A tyrosine, the only aromatic residue at the site, stood among glutamines, charged side chains and a few aliphatic groups on the target, a DUF305 domain-containing protein from Pseudomonadota. A minibinder of 71 residues lay against this mostly helical surface.

Target sequence: MNMGAMKMAAPAPAPGTDPAALAAERPFLDGNDAAMSTMMAGMAVAPTGDVDKDFVDMMVPHHQGAIDMAKLELRYGTNQKLKYLAQEIIVTQQQEIAAMRLAVGEKLPPSTPSPTGTAD

Starting binder: SIKKLKKAIKKVNKEIAGYPNPDLEEVVDEMDDPEMLVDALAVVIKKSNPDSKATKEAKKVAKEFKKELKQ

The two are predicted to dock like this:
Amino acid sequence: MNMGAMKMAAPAPAPGTDPAALAAERPFLDGNDAAMSTMMAGMAVAPTGDVDKDFVDMMVPHHQGAIDMAKLELRYGTNQKLKYLAQEIIVTQQQEIAAMRLAVGEKLPPSTPSPTGTAD
Amino acid sequence: SIKKLKKAIKKVNKEIAGYPNPDLEEVVDEMDDPEMLVDALAVVIKKSNPDSKATKEAKKVAKEFKKELKQ
């Protein structure tokens, strides 16, 4: 199985799951699938023979995927503790992205949102 | 009033990672809940340089609005 190329519909819900709740959850699930797909595509980098460079090249898109998913929790979630944690994820993992890039001698590019399910 | 919160968050945002972060700005722009905005401001303050002018100003804004939300 090639996980980096996989595009899948959402998994079947567990038995007994409320169909109305699933319908309301659809925008979160779609956004989450898009964030996952973007993250996996970005992590499929060609190795350079430099472990530190390869770590950063893979961990940056991994962190961006976590940020994208945290944005979905803020938009669609109702649990205030989870929403606070999602805000911390966004801020902290962007700091880690910047730190990783600087550590391997890269410039700080403008951060761009993942193209996850937000096209008009 | 929430415009003051959003402005303070964005000021600190520019200092947190040494570059403007469009993901944080997008989230803040879409946020209409004052309690969530006060929380967002607290998060950026926590992760920022405590000695910066933007962070010091943001702390004052956070304190002011946290008191207002509890009234």

All structures and outcomes described here were model predictions, plausible but never checked by experiment. Each mutant was compared with its parent, the best design up to that point. Of the residues named below, those numbered 64 and above belong to the target and the rest to the binder.

## Mutant 1

Putting A40L and K47R into the binder raised its predicted affinity. In the third helix, Leu40 lay against target Gln87, replacing alanine's backbone hydrogen bond. Arg47 kept lysine's contacts with Val91 and Gln95 and also reached Thr92. The larger side chains probably covered more surface, and this mutant became the parent.

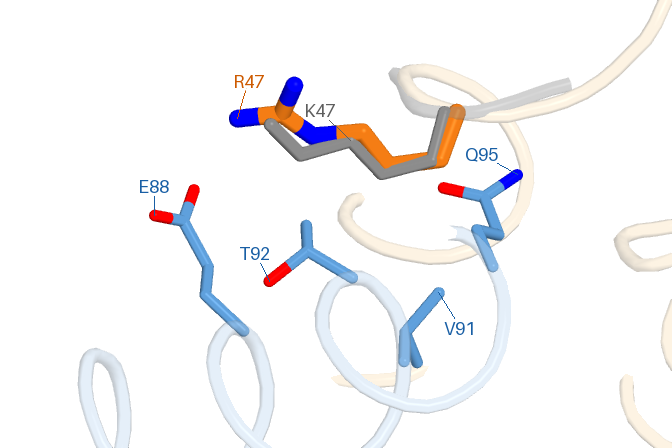
K47R near target Val91, Thr92 and Gln95, with the old side chain gray, the new one orange and target residues blue. The close-ups each come from a single predicted structure, whose polar contacts are dashed; the text counts only contacts that most of the models share.

## Mutant 2

When P20H and E30R were modeled, the complex was strongly destabilized. The loop histidine bonded to the backbone of target Ser111 but lost proline's backbone bond to Gln94. In the second helix, Arg30 turned a salt bridge with Arg75 into a meeting of positive charges, a likely source of repulsion.

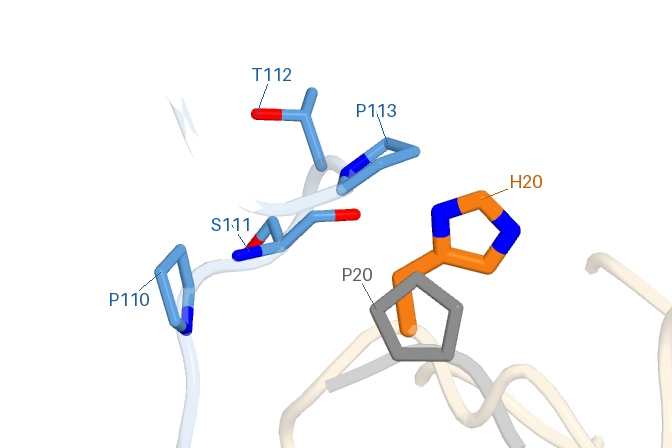
P20H beside target Pro110, Ser111 and Thr112.

## Mutant 3

With N13F and P22E, the binder's predicted hold loosened greatly. Asn13, in the first helix, had made no steady contact, and Pro22 had only grazed target Gln94. The mutant could not be placed reliably, so contacts offered no explanation.

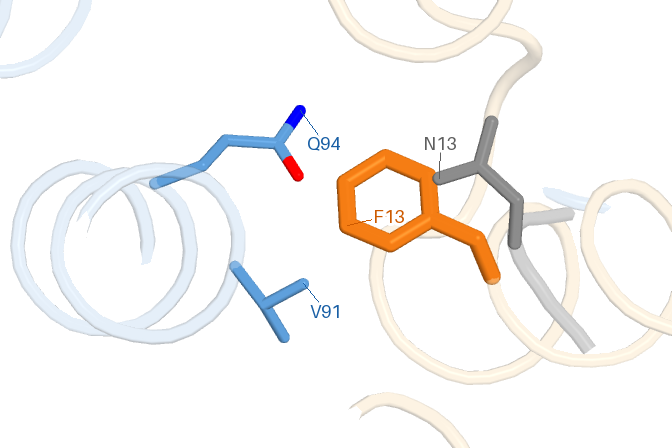
N13F, laid onto the parent's pose, near target Val91 and Gln94.

## Mutant 4

Taken together, P22E, D29E and M36L appeared to disfavor binding in the model. Neither glutamate engaged the target. Leu36, in the third helix, preserved methionine's contacts with Lys83 and Gln87. Binder Ile16 lost its contact with Val91, but the cause of the decline was unclear.

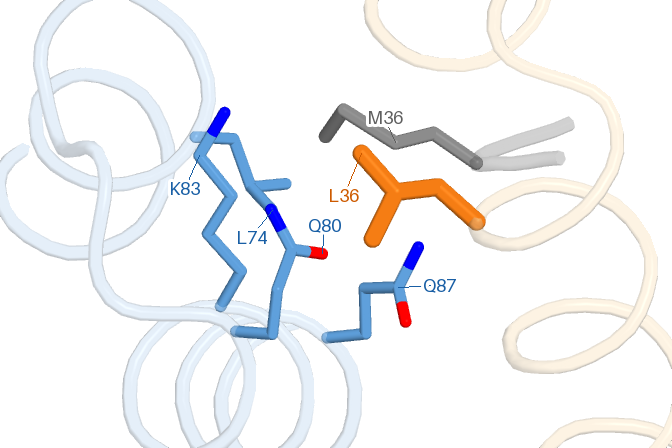
M36L near target Lys83 and Gln87.

## Mutant 5

Introducing E35H and M36L lowered the predicted affinity. Position 35 made no steady contact before or after, and Leu36 again kept methionine's partners, while binder Ala17 lost target Gln94 and Gln95. Two declines sharing M36L cast suspicion on leucine without isolating it.

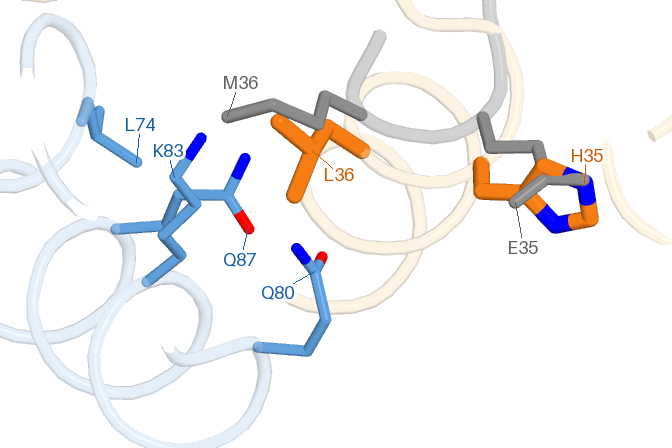
M36L and E35H, with target Gln80, Lys83 and Gln87.

## Mutant 6

Modeling I16M, A17L and L24I left the complex much less stable. Met16 touched target Gln95 but abandoned Val91, and Leu17 only brushed the surface where alanine had fitted closely. Ile24 exchanged Ile90 and Val91 for Gln94. The loss of hydrophobic packing may have been responsible.

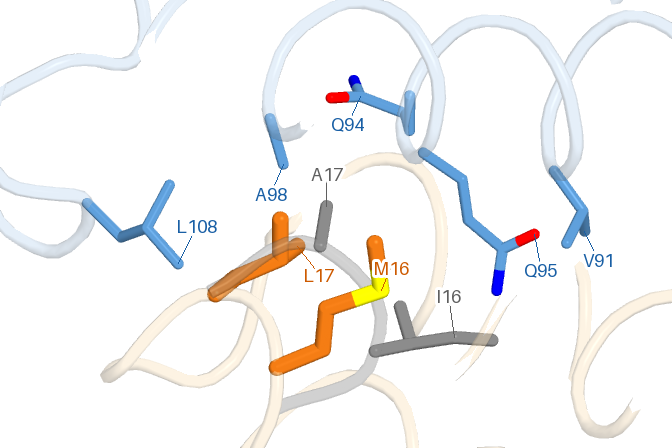
A17L and I16M near target Val91, Gln94 and Gln95.

## Mutant 7

With M36I and L40S, the modeled grip loosened. Ile36 no longer rested on target Lys83, and Ser40 hydrogen-bonded to Gln87 instead of packing against it. The new polar bonding apparently did not repay the lost nonpolar contact.

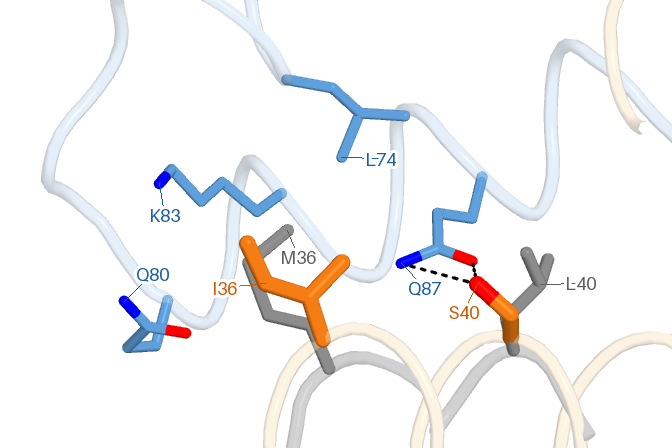
M36I and L40S near target Lys83 and Gln87.

## Mutant 8

As a group, A17L, P22E and D39N were predicted to favor binding. Leu17 now settled against target Gln94 and Gln95, while Glu22 made no steady contact. Asn39 stayed on Tyr84 and added a hydrogen bond to Gln87, plausibly because an amide can donate where aspartate only accepts. Binder Met36 also gained packing on Tyr84 and Gln87. All three changes passed into the new parent.

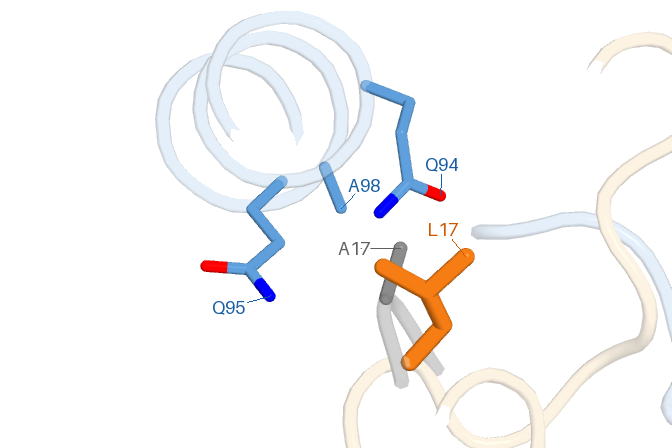
A17L beside target Gln94, Gln95 and Ala98.

## Mutant 9

Placing D23S and M36Y in the binder reduced its computed affinity. Ser23, in the second helix, kept the hydrogen bond to target Gln64 but gave up Ile67 and the salt bridge with Lys71. Tyr36 reached Gln80 but packed less against Gln87. The missing charge was a plausible cause.

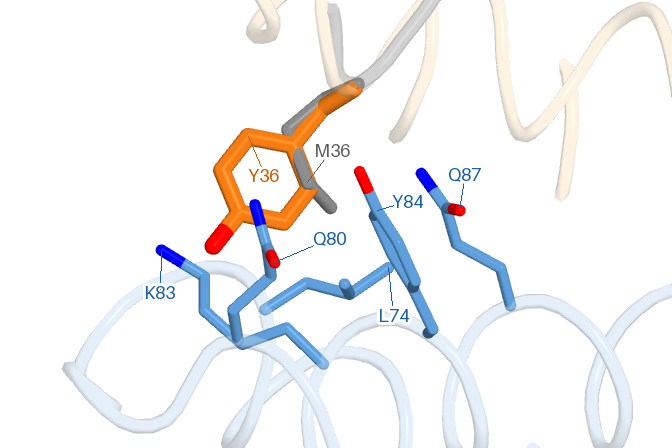
M36Y among target Gln80, Lys83, Tyr84 and Gln87.

## Mutant 10

When L24I and V44T were modeled, the complex was essentially unaffected. Ile24 skimmed target Ile90 and Val91, as leucine had in this parent, and Thr44 touched Val91 more lightly than valine. These modest contacts seemed tolerant of similarly sized replacements. The parent was retained.

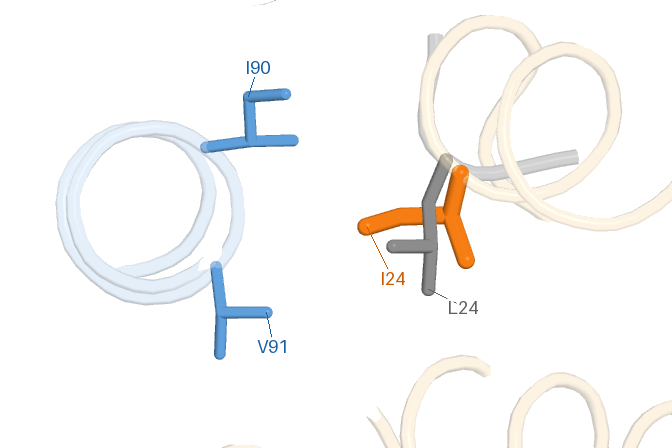
L24I near target Ile90 and Val91.

## Mutant 11

With G18N, M36Q and R47L, the predicted hold weakened sharply. Gly18 had barely reached the target, whereas Met36 had lain across Lys83, Tyr84 and Gln87, and Arg47 across Val91, Thr92 and Gln95. Altering both ends of this helical contact may have been costly, but no dependable pose emerged to show it.

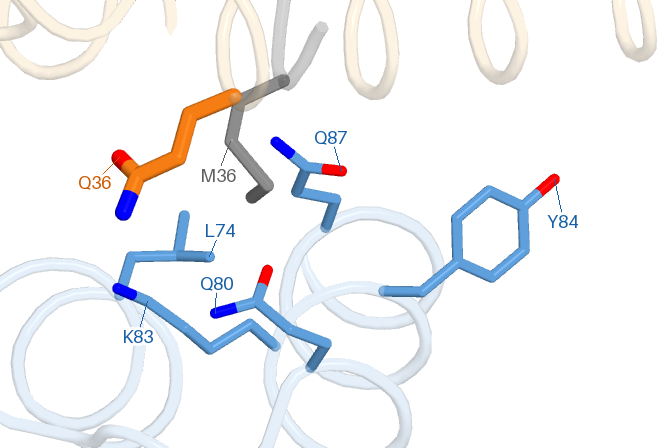
M36Q with target Lys83, Tyr84 and Gln87.

## Mutant 12

Together, N13F and A42E appeared to favor binding in the model. Phe13 traded asparagine's hydrogen bond to target Gln94 for packing on Val91 and Gln94, and binder Asn21 and Asp23 took up bonds to that glutamine. Position 42 remained out of contact. The ring may have shielded exposed valine, although N13F had fared poorly in mutant 3, so context evidently mattered. This mutant became the parent.

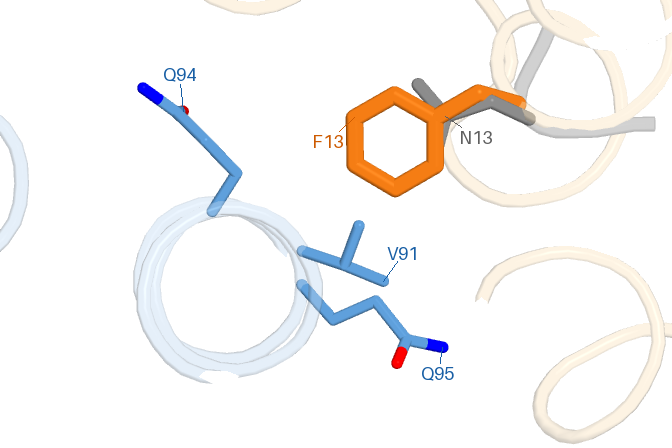
N13F against target Val91 and Gln94.

## Mutant 13

When D23E, E26V and E30A entered the binder, predicted affinity fell. Glu23 preserved the salt bridge to target Lys71 but lost Ile67 and Gln94. Val26 and Ala30 made no steady contact, erasing the glutamates' bridges to Lys71 and Arg75. This basic patch seemed to prefer acidic partners.

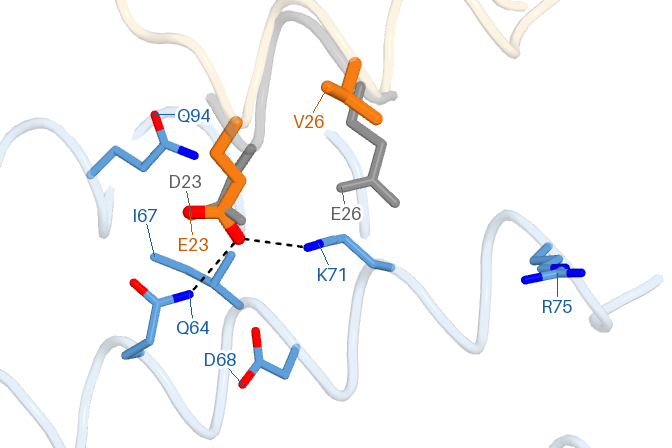
D23E and E26V near target Ile67, Lys71 and Arg75.

## Mutant 14

Once K10L, G18Q and V27Y were modeled, the complex was greatly destabilized. Position 10 stayed clear of the target, and Gln18 only grazed Leu108. Tyr27 kept Leu74 but left Lys71 for Gln87, and the bridge from binder Glu26 to Arg75 disappeared. The ring was perhaps too bulky for valine's place.

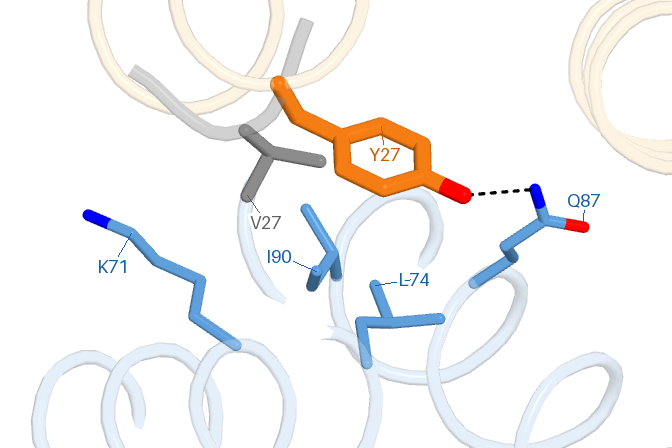
V27Y among target Lys71, Leu74 and Gln87.

## Mutant 15

With L17H and E30Q, the computed hold slackened severely. His17 left target Gln95 and bonded to the backbone of Gln94. Neutral Gln30 lost the salt bridge with Arg75, as did binder Glu26, again suggesting that this arginine needed a countercharge.

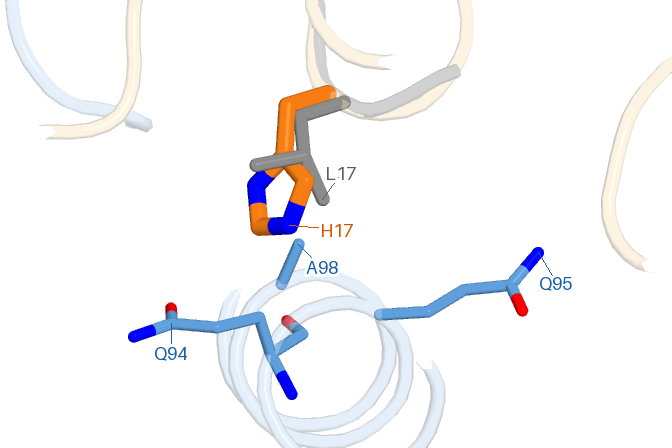
L17H beside target Gln94 and Gln95.

## Mutant 16

As a pair, D23N and N39Q were predicted to disfavor binding strongly. Asn23 retained aspartate's shape but offered target Lys71 a hydrogen bond in place of a salt bridge. The longer Gln39 stayed on Tyr84 yet missed the bond to Gln87. Charge at one position and reach at the other may both have mattered.

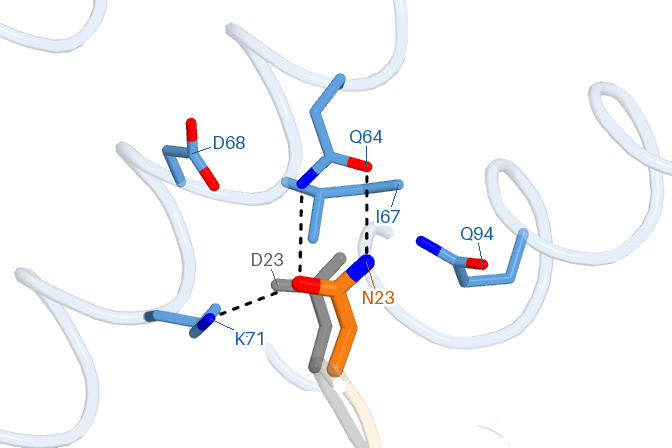
D23N near target Gln64, Asp68 and Lys71.

## Mutant 17

Putting F13D and V43D into the binder left predicted affinity about level. Asp13 scarcely touched target Val91, and Asp43 replaced packing on Glu88 and Val91 with a like charge beside Glu88. New contacts from binder Leu17 and Tyr19 to Gln94 may have compensated, but the tolerance was not well explained. The parent stood.

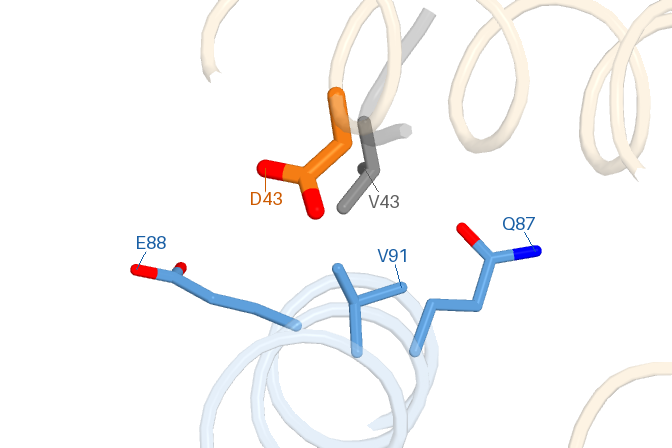
V43D near target Glu88 and Val91.

## Mutant 18

When K14I and M36W were modeled, the complex was destabilized. Ile14, in the first helix, could not make lysine's hydrogen bond to the backbone of target Ser111. Trp36 kept methionine's partners and added Gln80, so broader contact alone did not ensure a gain.

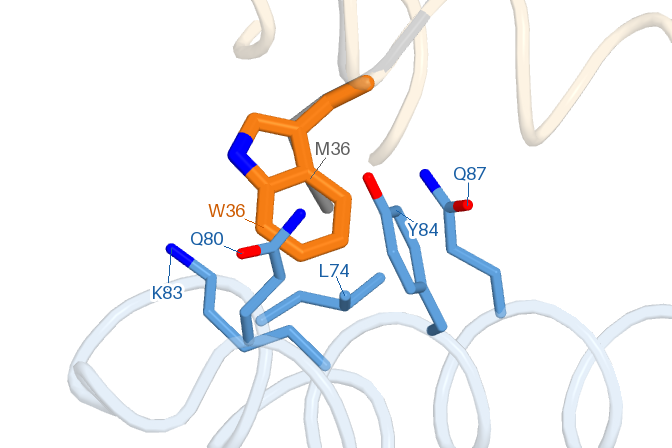
M36W among target Gln80, Lys83, Tyr84 and Gln87.

## Mutant 19

With I16F and V43A, the predicted grip loosened markedly. Phe16 met target Gln95 as isoleucine had, Ala43 barely reached Glu88 and Val91, and binder Pro20 lost Ser111. Since aspartate had been tolerated at position 43, lost valine packing was an incomplete explanation, and the ring at 16 may have contributed.

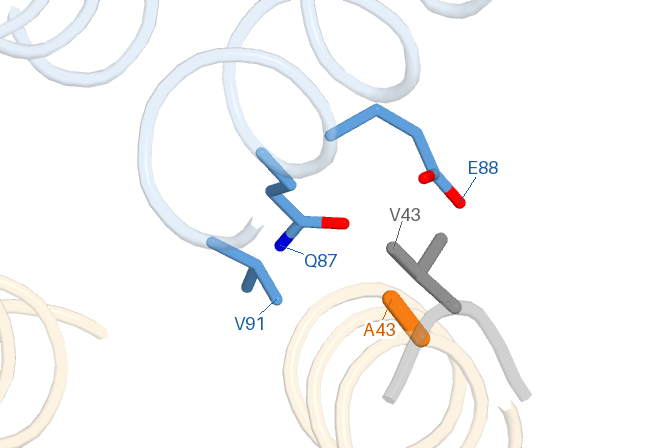
V43A near target Glu88 and Val91.

## What the target favored

Mutant 12 was the best design, predicted to bind far better than the start through a confidently modeled interface. It carried N13F, A17L, P22E, D39N, A40L, A42E and K47R.

Final binder: SIKKLKKAIKKVFKEILGYPNEDLEEVVDEMDDPEMLVNLLEVVIKRSNPDSKATKEAKKVAKEFKKELKQ

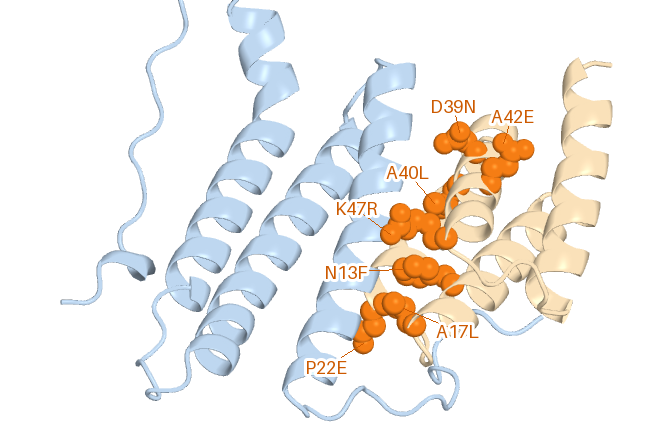
The final complex, with the target pale blue, the binder pale orange and side chains changed from the start as orange spheres.

Because changes always came in groups, each preference was an inference. The predictions favored acidic side chains at binder positions 23, 26 and 30, facing target Lys71 and Arg75, with compact Val27 between them. Around Tyr84 and Gln87 they favored flexible Met36, the short amide of Asn39 and nonpolar Leu40. Ile16, Leu17 and long Arg47 covered Gln95, while Lys14 bonded to the target's loop. Phe13 and Val43 packed on Val91, though they could be replaced together at little cost.

The predictions argued against neutralizing or reversing the acidic patch, placing rings at 16 or 27, and trading packing for polar bonds at 17 or 40. No mutant that replaced Met36 improved on its parent, even when the new side chain touched more of the target.